# Nanobody design against a DUF2795 domain-containing protein

The target was a DUF2795 domain-containing protein from Nocardioidaceae.

Target sequence: MPNDTSYDVRTEMLEALISKVGTERFPSSTTLDIIESLLAPEDVPVYAEVLLEHVRTENFPSVSMMRRIQRLA

Starting nanobody, numbered sequentially along the chain: QVQLQESGGGLVQAGGSLRLSCAASGSISSKYMRTWYRQAPGKQREWVATMNSEGNTLYASSVEGRFTLSRDNAKNTVYLQMNSLKPEDTAVYYCNLLIKLRLYWGQGTQVTVSS

Every structure and every effect on binding described here came from computation, not from measurement.

1. The first candidate carried N56->F in the nanobody's CDR2, where asparagine had rested against target T23. Predicted affinity was about the same, and the starting design remained the reference. The phenylalanine only grazed T23. Binder S53 gained hydrogen bonds to target S19, while M33 lost contact with target G22 and W47 with target E53, so gains and losses may have cancelled.

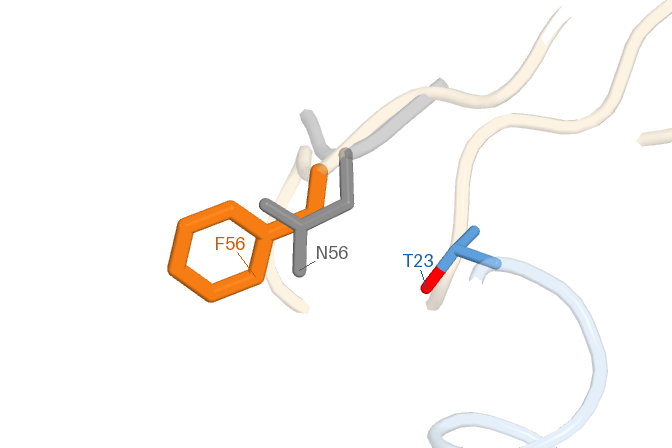
N56->F beside target T23, with the old side chain in gray, the new one in orange and target residues in blue. In every panel, a dashed line is a polar contact in that particular model; the discussion ignores those that don't recur across predictions.

2. In CDR3, L98->P replaced a leucine that lay against target V46. The substitution was predicted to weaken binding and was dropped. No reliable bound arrangement emerged. Proline is shorter than leucine and restricts the backbone, so it may have both given up a hydrophobic contact and distorted the base of the loop.

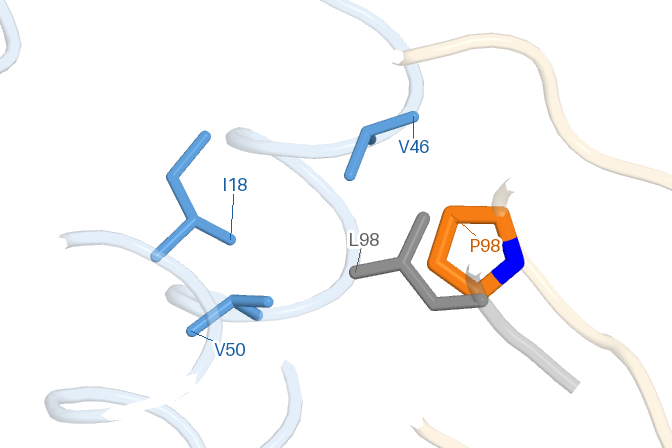
L98->P with target I18, V46 and V50.

3. M33->L changed a CDR1 residue that sat against target G22. This candidate was expected to be a stronger binder and became the reference. Leucine touched both S19 and G22 on the target helix, and the backbone of binder Y32 gained a hydrogen bond to S19, although K100 lost its backbone bond to target E15. Glycine leaves a shallow hollow on a helix, and a compact, branched side chain probably fitted there better than flexible methionine.

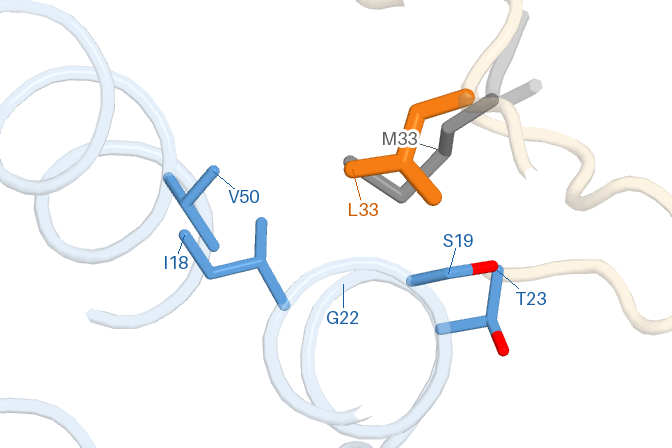
M33->L with target I18, S19, G22, T23 and V50.

4. Next, L33->M was combined with K100->R in CDR3. The leucine had covered target S19 and G22, while the lysine had only brushed target E15. Predicted affinity decreased, and neither substitution was kept. Methionine touched G22 and V50 but left S19, and arginine merely skimmed target E12 and E15. Binder N52 and S53 gained contacts with S19, but hydrogen bonds from Y32 to S19 and from W47 and T50 to target E53 disappeared. Undoing the previous gain was the likeliest cause, though arginine was not tested alone.

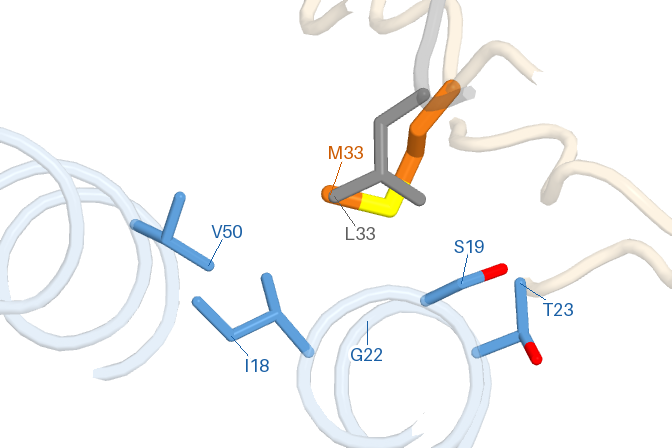
L33->M with target I18, S19, G22, T23 and V50.

5. L101->Y altered a CDR3 leucine that nestled against target T11, L14 and E15. A large drop in predicted affinity followed, so leucine stayed. The candidate could not be placed on the target with confidence. A rigid ring ending in a polar hydroxyl may have been a poor match for the nonpolar patch around L14.

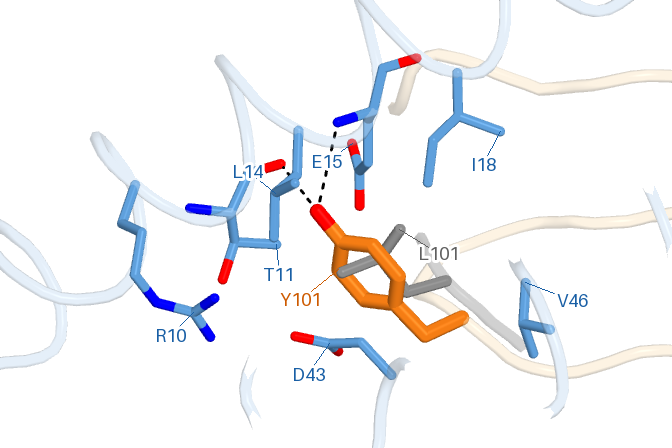
L101->Y among target T11, L14, E15, I18, D43 and V46.

6. This candidate paired L58->A in CDR2 with R102->S in CDR3. L58 had leaned on target T23 and R25, whereas R102 had no lasting contact. The pair was predicted to weaken binding greatly and was discarded. No dependable complex was obtained. Trimming leucine to a methyl group plausibly removed important packing, but a contribution from position 102 could not be excluded.

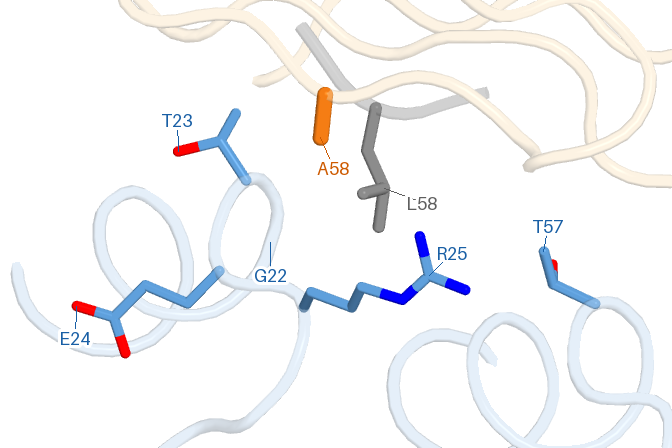
L58->A with target G22, T23, E24, R25 and T57.

7. L58->N changed the same leucine on its own, again at the contact with target T23 and R25. The result was expected to be a much weaker binder, and the reference was retained. Asparagine still touched T23, as binder T50 now did too, but it no longer reached R25. Since asparagine is near leucine in size but polar, this site probably needed nonpolar surface to lie against the hydrocarbon stem of the arginine.

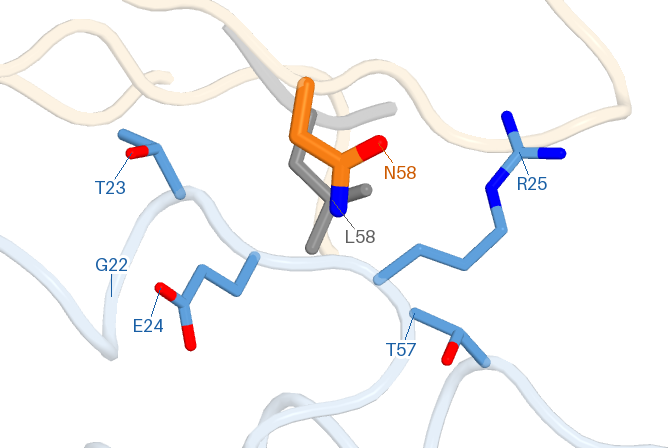
L58->N with target G22, T23, E24, R25 and T57.

8. E54->Q and Y59->W in CDR2 came with Y104->H in CDR3. E54 had lightly touched target S19, Y59 had grazed target R25 and T57, and Y104 had no persistent contact. Predicted affinity decreased sharply, and all were rejected. Q54 and H104 stayed clear of the target. The W59 backbone bonded to R25 and binder K31 formed a salt bridge with target E12, but W47 lost its hydrogen bond to target E53 and L103 left target V46. Those losses may have outweighed the gains, with no single substitution clearly responsible.

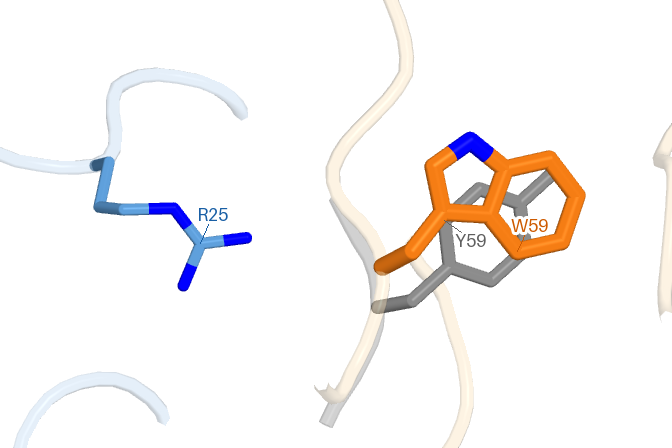
Y59->W near target R25.

9. Within CDR3, L101->F was joined by R102->Y. The leucine had contacted target T11, L14 and E15, and the arginine had no steady partner. Together they were predicted to weaken binding, and they were not adopted. Phenylalanine kept L14 and E15 and traded T11 for target I18 and D43, while Y102 made no lasting contact. Binder W47 and T50 lost their hydrogen bonds to target E53. As with tyrosine, a ring at 101 may have fitted awkwardly, here perhaps shifting the nanobody, although the effect was not isolated.

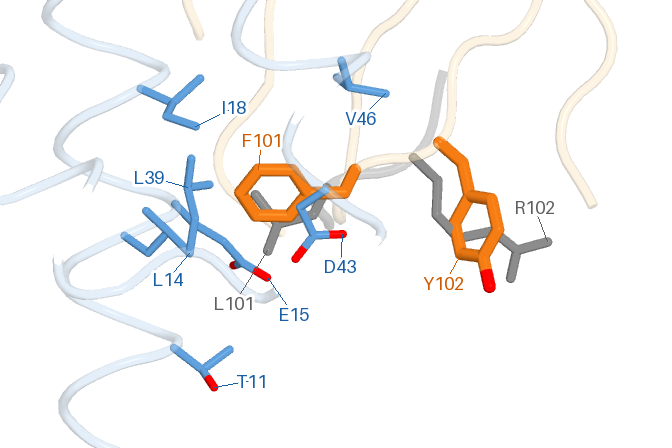
L101->F and R102->Y, with target T11, L14, E15, I18, D43 and V46.

10. Y32->R in CDR1 accompanied L101->E in CDR3. The Y32 backbone had bonded to target S19, and L101 had lain on target T11, L14 and E15. This candidate was expected to be a far weaker binder and was set aside. Its position on the target was uncertain. Glutamate would have put a negative charge on a nonpolar patch flanked by the target's acidic E15 and D43, a plausible penalty, though R32 may also have contributed.

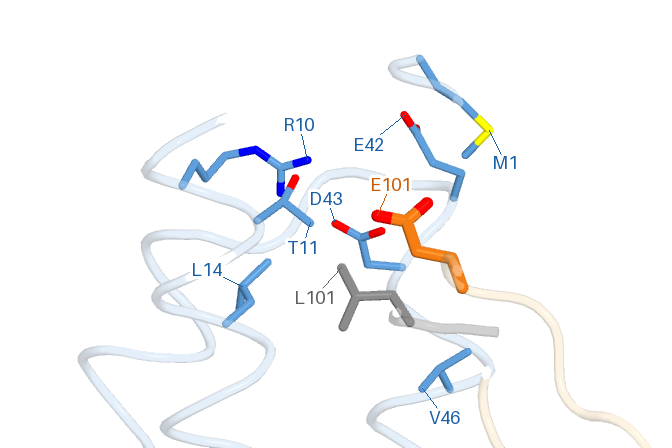
L101->E, laid onto the earlier design's pose, with target R10, T11, L14, E42, D43 and V46.

11. The next combination was Y32->F, L101->M and Y104->N. In the reference, Y32 bonded through its backbone to target S19, L101 covered target T11, L14 and E15, and Y104 had no stable contact. Predicted affinity hardly changed, so the reference stood. F32 preserved the backbone bond, N104 remained free, and methionine contacted target L14, I18, D43 and V46. Binder W47 and T50 lost their bonds to target E53, perhaps offset by new packing from L33, Y37 and T50. Position 101 thus appeared to accept a flexible nonpolar chain more readily than a ring or a charge.

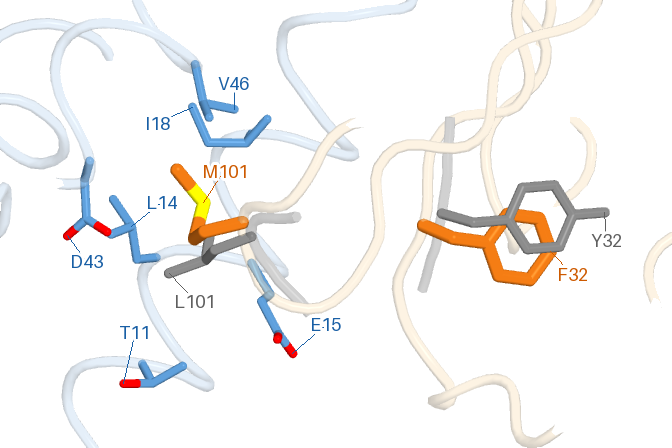
L101->M and Y32->F, with target T11, L14, E15, I18, D43 and V46.

12. T35->N in CDR1 was tested with Y59->Q and Y104->K. T35 had hydrogen-bonded to target E53, Y59 had skimmed target R25 and T57, and Y104 had no regular partner. The set was predicted to weaken binding substantially and went no further. N35 scarcely reached E53, Q59 only brushed T57, and K104 made no steady contact. Despite some new contacts elsewhere, binder W47 lost its bond to E53, Y32 its bond to target S19, and L33 its packing on target G22. Disruption around E53 and the helix bearing S19 was a reasonable explanation, but could not be assigned to one substitution.

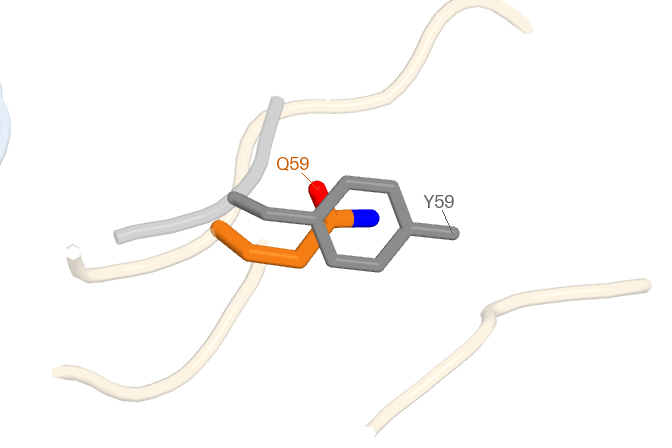
Y59->Q, with no target residue close enough to be drawn.

13. Y32->L, Y59->E and R102->Y spanned the three CDRs. Y32 had made its backbone bond to target S19, Y59 had slight contact with target R25 and T57, and R102 had none that lasted. Predicted affinity fell steeply, leaving the reference in place. L32 only grazed S19, E59 bonded to R25 through its backbone without forming a salt bridge, and Y102 stayed unengaged. Binder Y37 lost a hydrogen bond to target E53, and N52 lost one to the S19 backbone. Again, loosening around S19 and E53 may have been to blame.

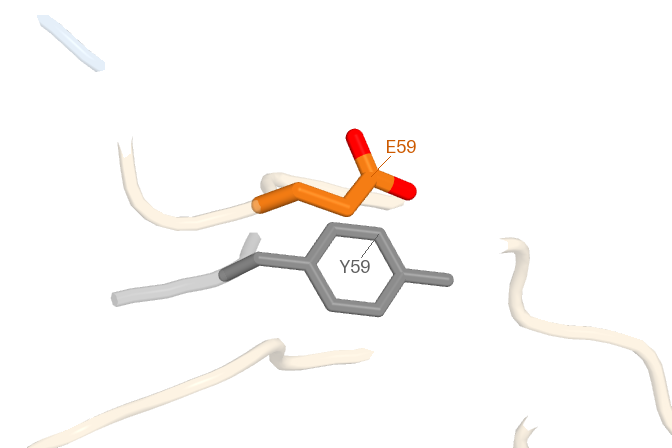
Y59->E, with no target residue near enough to be shown.

14. This candidate contained K31->I in CDR1, N56->D and K100->R. Both lysines had just reached target E15, and N56 had rested on target T23. It was expected to bind about as well as the reference and was not carried forward. I31 had no steady contact, D56 grazed T23, and R100 grazed E15. Binder Y32 gained packing on target E15 and S19, and L33 on target V50, while L98 left target V46. The substituted positions were probably peripheral enough to tolerate these changes.

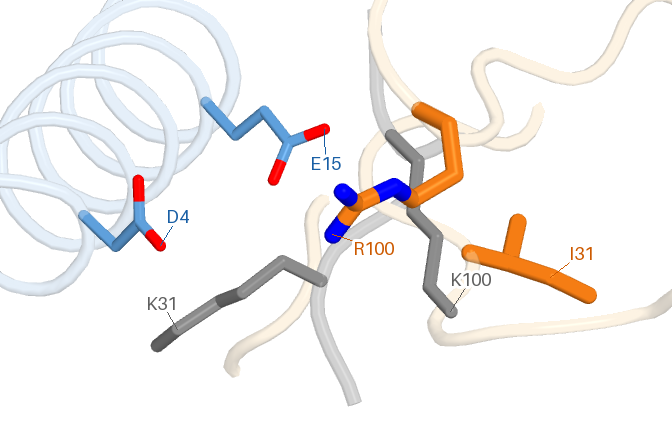
K100->R and K31->I, with target D4 and E15.

15. T35->R and T50->H, the latter in CDR2, were made together with K100->R. Both threonines had hydrogen-bonded to target E53, and K100 had brushed target E15. A much weaker binder was predicted, and the substitutions were abandoned. No convincing bound structure was found. Because R100 had been tolerated in the previous candidate, suspicion fell on the threonine replacements. Arginine might seem a natural partner for glutamate, but larger side chains probably crowded a site suited to small hydroxyl groups.

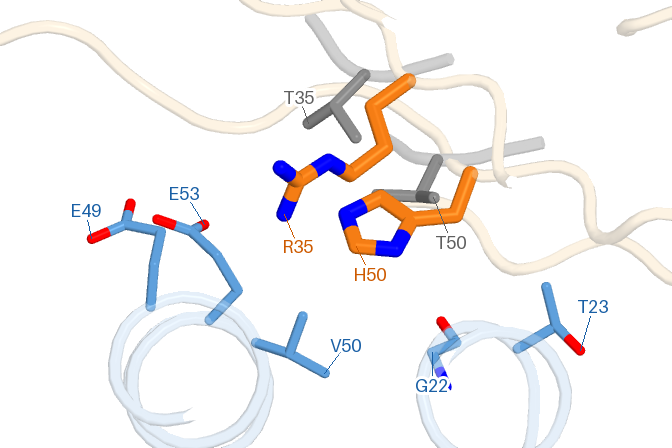
T50->H and T35->R, with target G22, T23, E49, V50 and E53.

16. R34->L in CDR1 was paired with K100->H. R34 had no persistent target contact, and K100 had only skimmed target E15. Predicted affinity increased, and both substitutions entered the reference. L34 likewise made no steady contact and H100 still only skimmed E15, but binder L33 now reached target I18 and S53 hydrogen-bonded to target S19. The substituted residues' own contacts did not explain the gain. An indirect settling of the loops was possible, and neither substitution could be credited alone.

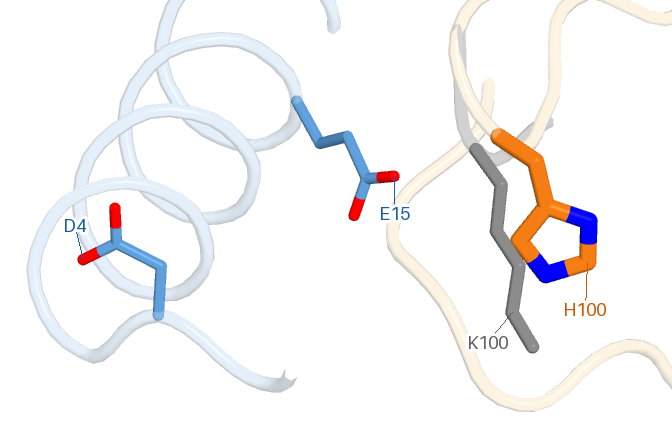
K100->H with target D4 and E15.

17. Y59->I changed a residue whose backbone, in the updated reference, hydrogen-bonded to target R25. Predicted affinity stayed roughly level, and tyrosine was kept. Isoleucine made the same bond. A main-chain interaction can survive a change of side chain, which probably explained why the ring was dispensable here.

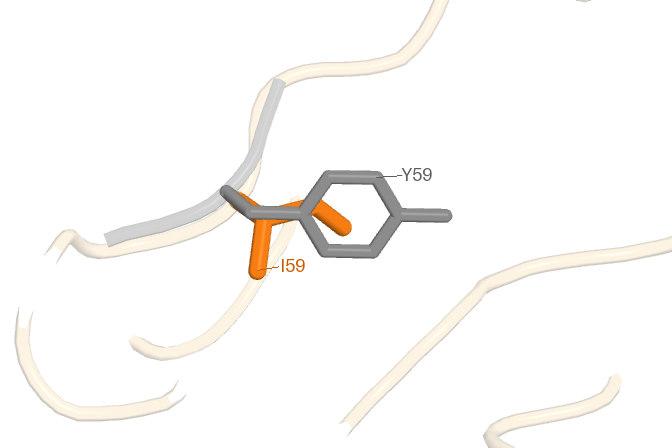
Y59->I, with no target residue within drawing range.

18. S30->G in CDR1, E54->D and L98->I came together. S30 had lightly touched target E15, E54 now had no lasting contact, and L98 lay against target V46. The combination was predicted to strengthen binding and became the reference. Neither G30 nor D54 engaged the target steadily, and isoleucine maintained the V46 contact. Binder Y37 gained a hydrogen bond to target E49, and L103 gained packing on target P45. Unlike proline, isoleucine may have supported a snug fit of CDR3 against this helix, though its share of the gain was unknown.

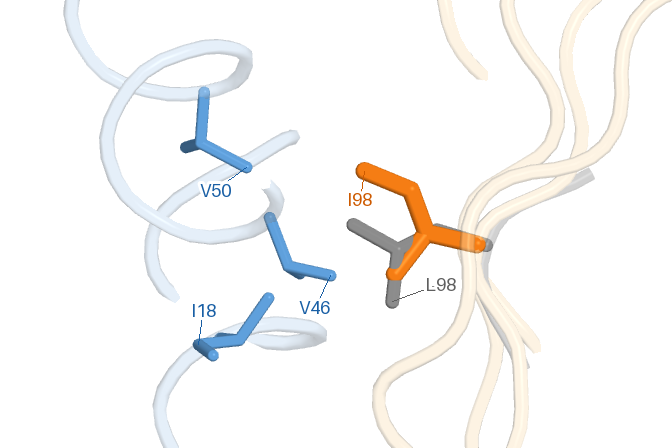
L98->I with target I18, V46 and V50.

19. In CDR2, N52->H was combined with L58->Y. N52 had hydrogen-bonded to the backbone of target S19 and had both bonded to and packed against target T23, while L58 had covered target T23, E24 and R25. Predicted affinity decreased markedly, and the pair was rejected. The complex could not be modelled with confidence. Histidine may have broken the geometry of the asparagine's bonds, and tyrosine may have been too bulky for the leucine's site. Either could have been responsible.

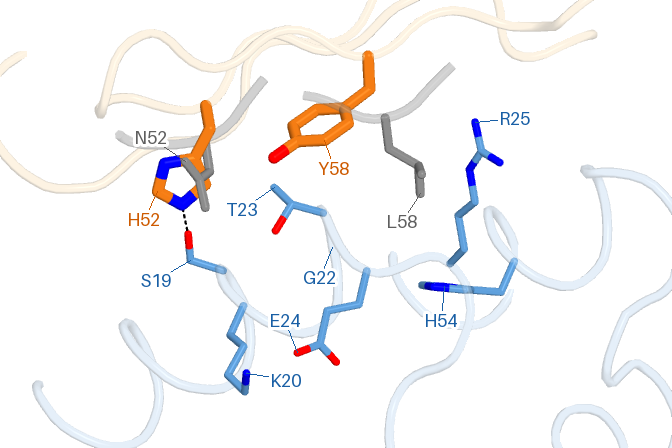
N52->H and L58->Y, with target S19, K20, G22, T23, E24, R25 and H54.

The best design overall was candidate 18, carrying S30->G, M33->L, R34->L, E54->D, L98->I and K100->H. It was expected to be a far stronger binder than the starting nanobody, although its modelled interface was only moderately confident.

Final sequence: QVQLQESGGGLVQAGGSLRLSCAASGSISGKYLLTWYRQAPGKQREWVATMNSDGNTLYASSVEGRFTLSRDNAKNTVYLQMNSLKPEDTAVYYCNLIIHLRLYWGQGTQVTVSS

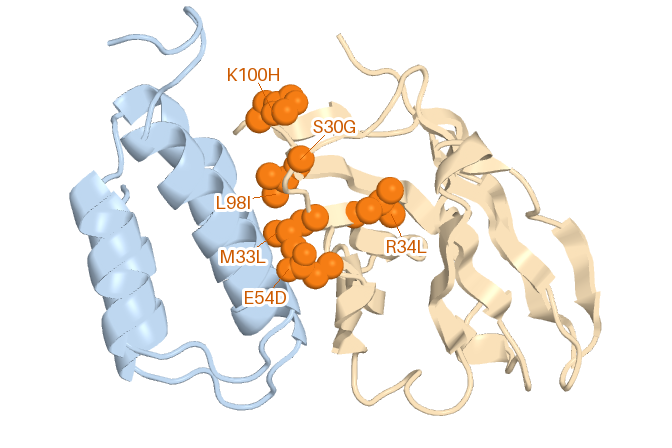
The whole final complex, with the target in pale blue, the binder in pale orange and side chains that differ from the start as orange spheres.

For this target, the predictions favored nonpolar, non-aromatic side chains at the main packing sites. These were binder L33 over target I18, S19 and G22, L58 against target T23 to R25, and L101 on target T11, L14 and E15, where methionine also seemed tolerated. Binder I98 and L103 covered the region around target V46.

The predictions also favored preserving the polar contacts around this packing. Binder Y32, N52 and S53 bonded to target S19, with N52 also bonding to T23. Binder W47 and T50 engaged target E53, while framework Y37 and R45 met target E49. Small hydroxyl side chains appeared preferable at binder positions 35 and 50, whereas 56, 59 and 100 allowed some variation.

The choices that the predictions disfavored were proline at binder position 98 and a small polar residue at 58, as well as tyrosine at 101. On the less certain evidence of combined substitutions, they also argued against phenylalanine or glutamate at 101, alanine or tyrosine at 58, and larger side chains at 35, 50 and 52.